# Shaping a minibinder against acylphosphatase

The target is acylphosphatase from Methylococcales, a small enzyme of a family that hydrolyses acyl phosphates. The binding site spans a loop, the helix that follows it, and a neighbouring loop.

Target sequence: MKQHLKIYISGHVQGVFFRVSTQKKANRFGITGWVRNCADGRVEIDASGEQTDMEEFINWCHQGPNSAQVSHVSTQPLPDAIASRHFKIH

Starting binder, 86 residues: EEEEEEDEEDAALAAADAKRPEGRALAAQFALAERSPEVRAIGLEEYRYLRRLRRAGRLSAWRRRHYRLYRRFFRRLRRRGIVPPD

On the target, the first loop includes H12 and Q14 through F17, the helix carries R19, V20, S21 and K24, and the neighbouring loop includes N66 through Q69. I89 lies near the chain's end. The binder faces this site with helices 3, 4 and 5.

Nothing here is measured: the structures are predicted, and each change is judged by the model's score for the interface. Every design is compared with the parent sequence, the best one so far.

## The Q14–F17 loop and R19

Design 1 makes the replacements E46Q and Y70F. In binder helix 4, E46 hydrogen-bonds to the backbone of target G15, V16 and F17, rests on G15 and forms a salt bridge with R19. Y70, in helix 5, lies against target F17. The result is a large predicted loss, with no dependable binding geometry. Glutamine keeps glutamate's shape but lacks its charge, which probably suits both the backbone NH groups and the arginine.

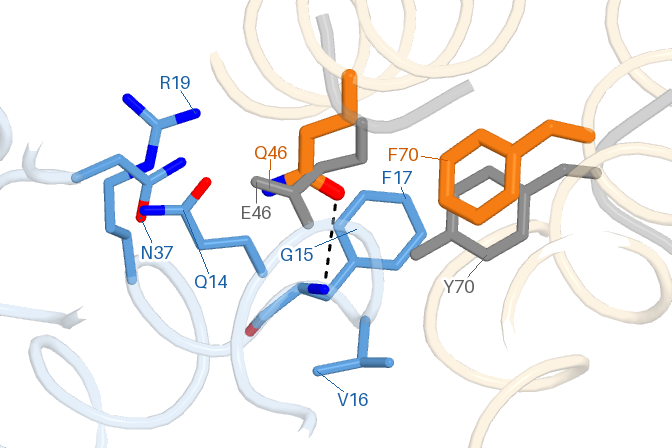
E46Q and Y70F near target Q14–F17 and R19, with old side chains in gray, new ones in orange and target residues in blue. Dashes in these pictures mark polar contacts in a single prediction; the text counts only contacts that most of the models share.

Design 2 combines V39E and H66L. Binder V39, in helix 4, grazes target F17 and V20, while H66, in helix 5, hydrogen-bonds to S67 and the G15 backbone. This design is far inferior by the score, and the model cannot place it reliably. Either a charge beside nonpolar residues or leucine's inability to hydrogen-bond could be responsible.

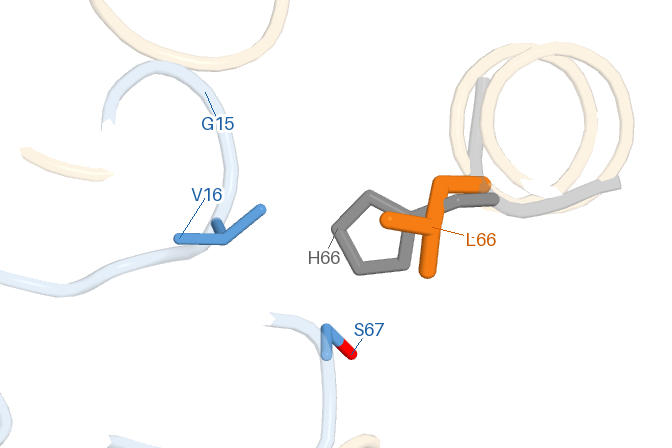
H66L, overlaid on the parent's pose, beside target G15, V16 and S67.

Design 3 introduces E46K and Y70K, replacing the loop-binding glutamate and the ring against target F17. It is expected to be a much weaker binder and has no settled pose. Lysine at 46 would plausibly repel target R19, and at 70 it offers F17 no ring to lean on.

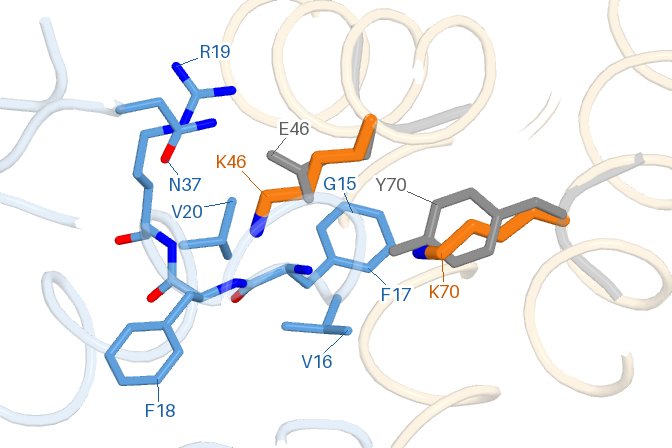
E46K and Y70K, overlaid on the parent's pose, near target G15–V20.

Design 4 pairs E45L with Y49R in helix 4. Binder E45 forms its own salt bridge with target R19, and Y49 lies against Q14. A large loss is predicted, leaving the complex ill-defined. Removing an acid and adding a base may make this helix a poor neighbour for R19.

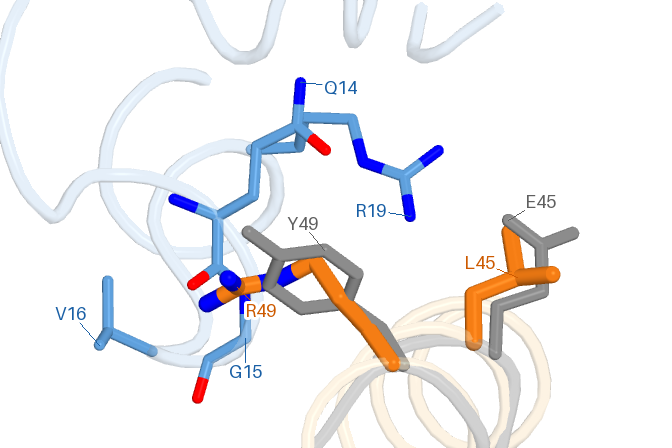
E45L and Y49R, overlaid on the parent's pose, near target Q14–V16 and R19.

## The target helix and N66

Design 5 carries Q29V and I42M. Binder Q29, in helix 3, touches target F17 and hydrogen-bonds to S21, while I42, in helix 4, nestles against V20 and I89. The pair is far inferior by the score and yields no trustworthy pose. Valine may be too short for its place, or methionine may fit less neatly than isoleucine.

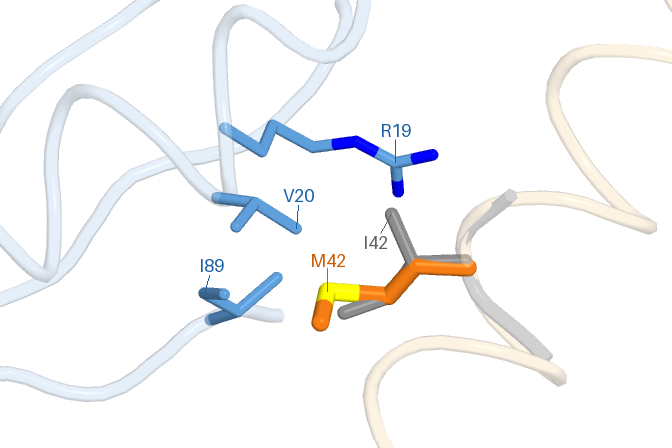
I42M beside target R19, V20 and I89.

In design 6, A25V enlarges a helix 3 residue that just brushes target N66, and E45G removes a partner of target R19. This is a predicted loss, though milder than the preceding ones, and the placement is uncertain. Glycine cannot form the salt bridge and tends to loosen helices, making it a plausible cause.

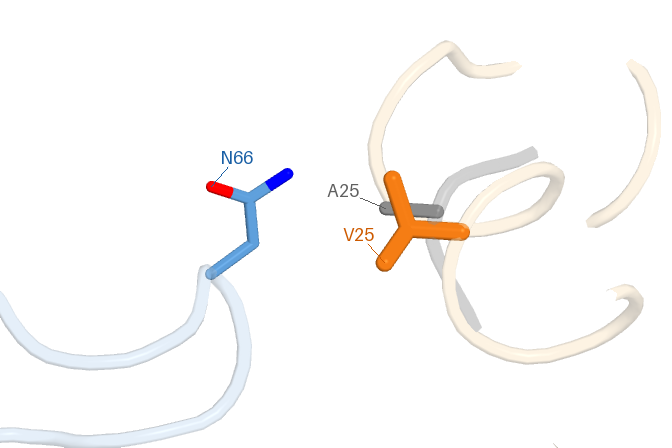
A25V beside target N66.

## Around G15 and F17

Design 7 combines E46W with Y70F, again changing the loop-binding acid and the ring beside target F17. The model expects a much weaker binder and finds no convincing arrangement. Tryptophan is probably too bulky here, and it cannot accept hydrogen bonds as a carboxylate does.

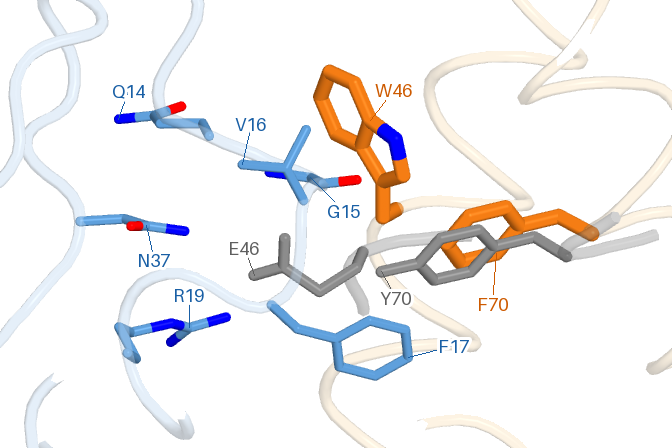
E46W and Y70F near target Q14–F17, R19 and N37.

Design 8 joins E46Q to Y49F, neutralising that same acid and removing the hydroxyl from the ring against target Q14. The predicted loss is large, and the pose is unresolved. E46Q is shared with design 1, so suspicion falls on the missing charge.

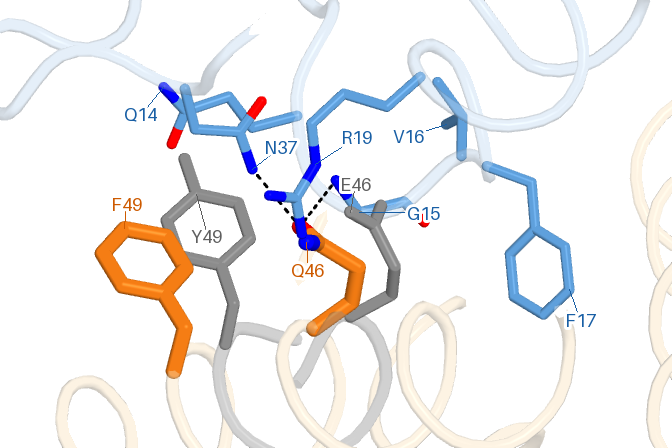
E46Q and Y49F near target Q14–F17, R19 and N37.

Design 9 makes E22S and L50R. Binder E22, in helix 3, touches target N66, and L50, in helix 4, covers G15. By the score it is far inferior, with no reliable placement. Glycine leaves the target's backbone exposed, and a long, charged arginine may cover it poorly, although E22S could also contribute.

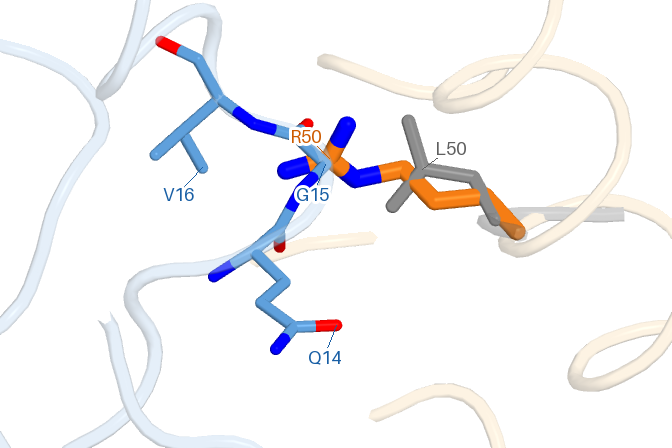
L50R, overlaid on the parent's pose, beside target Q14, G15 and V16.

Design 10 makes only Y70F, at the ring against target F17. It is superior by the score and becomes the parent sequence. F70 touches both G15 and F17, while binder E46 loses its hydrogen bond to the V16 backbone. Shedding the hydroxyl probably lets the ring settle closer to the loop. This result also points to position 46 as the problem in designs 1 and 7.

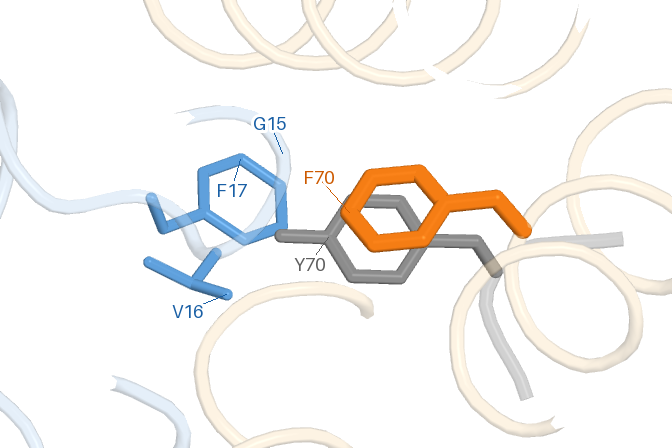
Y70F beside target G15, V16 and F17.

Design 11 adds E46A and L50P to the new parent. Both old residues rest on target G15, and E46 still hydrogen-bonds to the G15 and F17 backbone. A much weaker binder is expected, with no clear pose. Alanine cannot make those bonds, and proline is likely to disrupt helix 4.

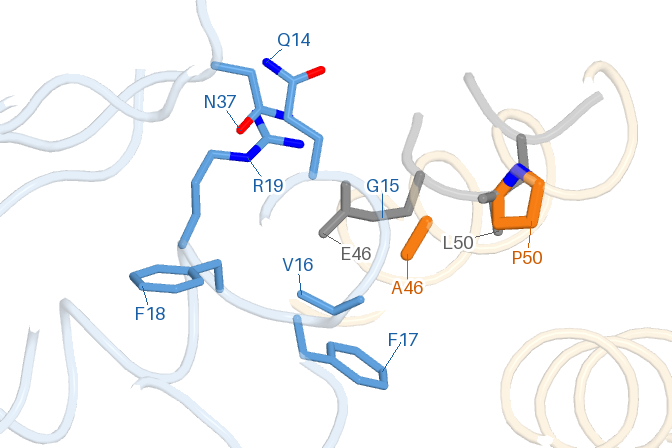
E46A and L50P near target Q14–R19.

## The N66–Q69 loop and the V20 patch

Design 12 pairs E45Y with W62T. Binder E45 bridges to target R19, and W62, in helix 5, lies across S67 and Q69. The outcome is a large predicted loss without a dependable pose. Tyrosine gives up the charge pairing, and threonine may be too short to reach the loop.

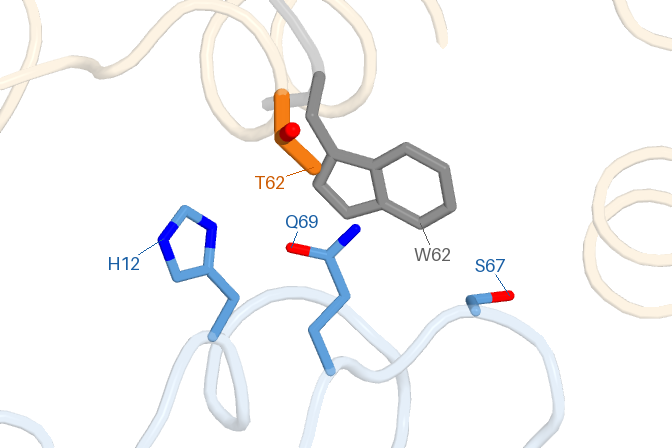
W62T near target H12, S67 and Q69.

Design 13 combines E45L, at the same salt bridge, with H66Y, where the binder's histidine touches and hydrogen-bonds to target S67. It is far inferior by the score, and its placement is doubtful. The larger ring may crowd S67, but losing the acid at 45 could be enough by itself.

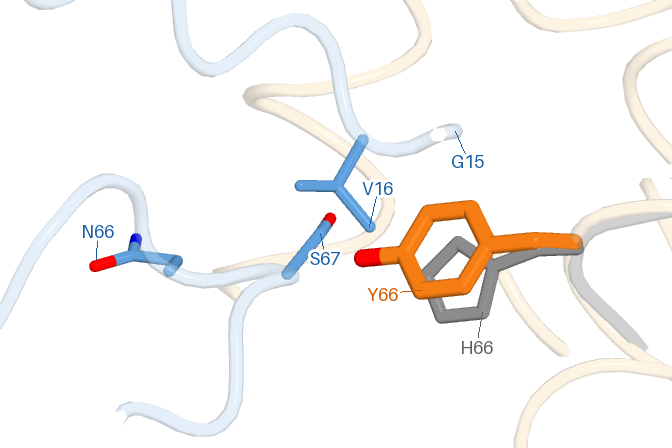
H66Y, overlaid on the parent's pose, near target G15, V16, N66 and S67.

Design 14 brings I42Y and L50Q, changing the binder's contacts with target V20 and I89 and with G15, respectively. It is expected to bind much more weakly, and no firm pose emerges. Tyrosine may overfill its patch, while glutamine puts a polar group where leucine provided nonpolar cover.

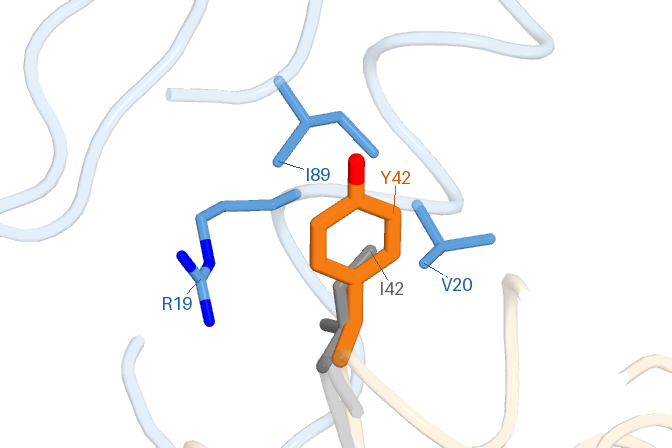
I42Y beside target R19, V20 and I89.

Design 15 makes Q29M and W62R. Binder Q29 touches target F17 and hydrogen-bonds to S21, while W62 lies on S67 and Q69. The pair gives a large predicted gain and joins F70 in the parent sequence. M29 trades the S21 bond for contact with V20 and still touches F17. R62 hydrogen-bonds to the N66 and S67 backbone and rests on Q69. Binder L26 shifts from F17 to V16 and S67, and Y49 now reaches G15. Methionine plausibly suits the nonpolar patch and arginine the exposed carbonyls, but their contributions cannot be separated.

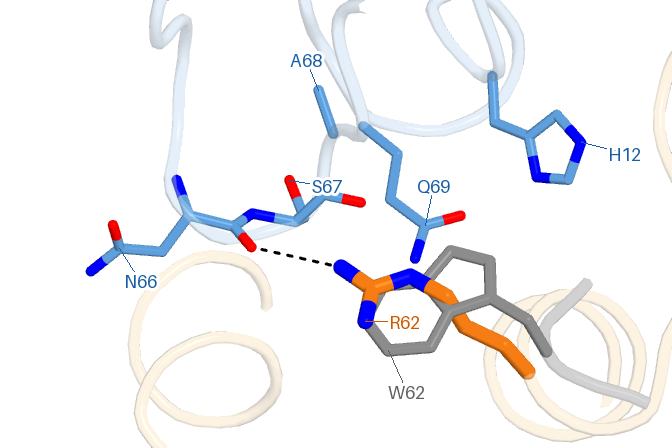
W62R near target H12 and N66–Q69.

## K24, H12 and G15

Design 16 combines L32E and R63Q. Binder L32, in helix 3, scarcely reaches target V20, while R63, in helix 5, touches H12 and hydrogen-bonds to the Q14 backbone. It is expected to be a stronger binder, so both replacements are carried forward. E32 forms a salt bridge with target K24, Q63 only skims H12, and binder A25 settles against N66. The new charge pair may outweigh the lost contacts, though neither replacement is tested alone.

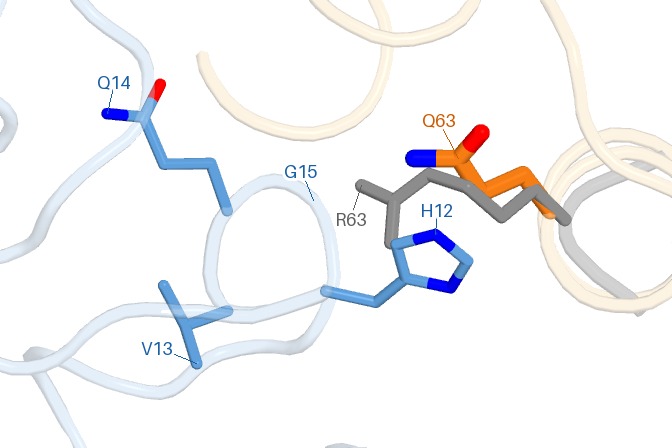
R63Q near target H12–G15.

Design 17 makes only L50K, at the leucine covering target G15. The predicted loss is large, and the parent stays. K50 still touches G15 and hydrogen-bonds to its backbone, while binder Q63 bonds to H12 and E22 meets N66. However, binder L26 loses V16 and S67, and F70 loses G15. Lysine appears to disturb the surrounding packing, so extra hydrogen bonds need not mean a better interface.

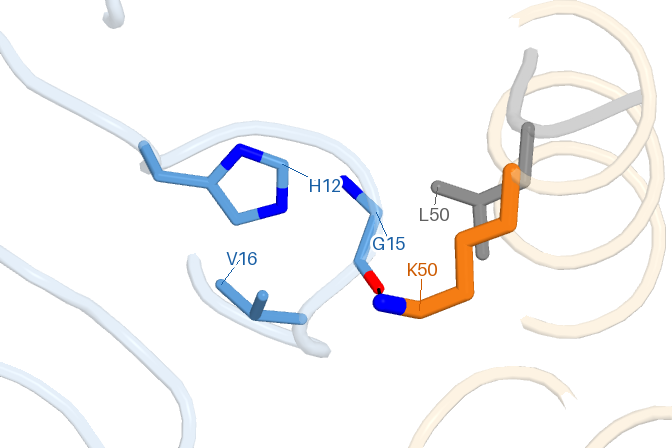
L50K near target H12, G15 and V16.

## What the target asks of a binder

The best design overall is design 16, carrying Q29M, L32E, W62R, R63Q and Y70F. It is far superior to the start by the score, and its interface is confidently predicted.

Final sequence: EEEEEEDEEDAALAAADAKRPEGRALAAMFAEAERSPEVRAIGLEEYRYLRRLRRAGRLSARQRRHYRLFRRFFRRLRRRGIVPPD

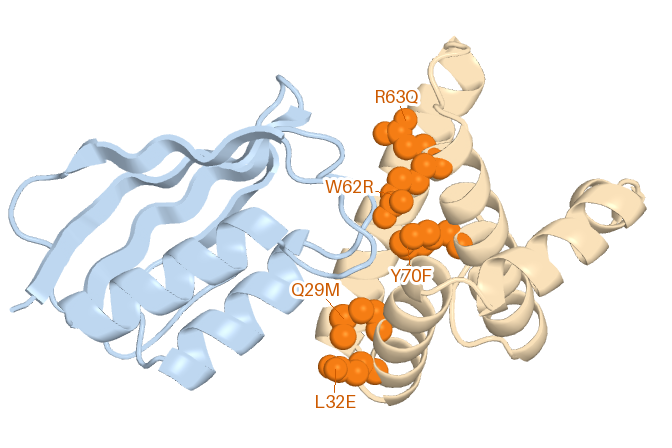
The final complex, with the target in pale blue, the binder in pale orange and side chains changed from the start as orange spheres.

The predictions favor nonpolar cover over target G15–F17 and V20, supplied by binder L26, M29, F30, L50 and F70, with I42 also reaching I89 and Y49 lying along Q14 and G15. Around this core, they favor acids at binder 46 for the loop backbone, at 45 for R19 and at 32 for K24. For the neighbouring loop, they favor a long hydrogen-bond donor such as R62, with H66 against S67.

They disfavor lysine at 50, and probably other polar residues or proline there. Removing the acid at 45 or 46, or replacing I42 or H66, also looks best avoided, although that evidence comes entirely from paired replacements.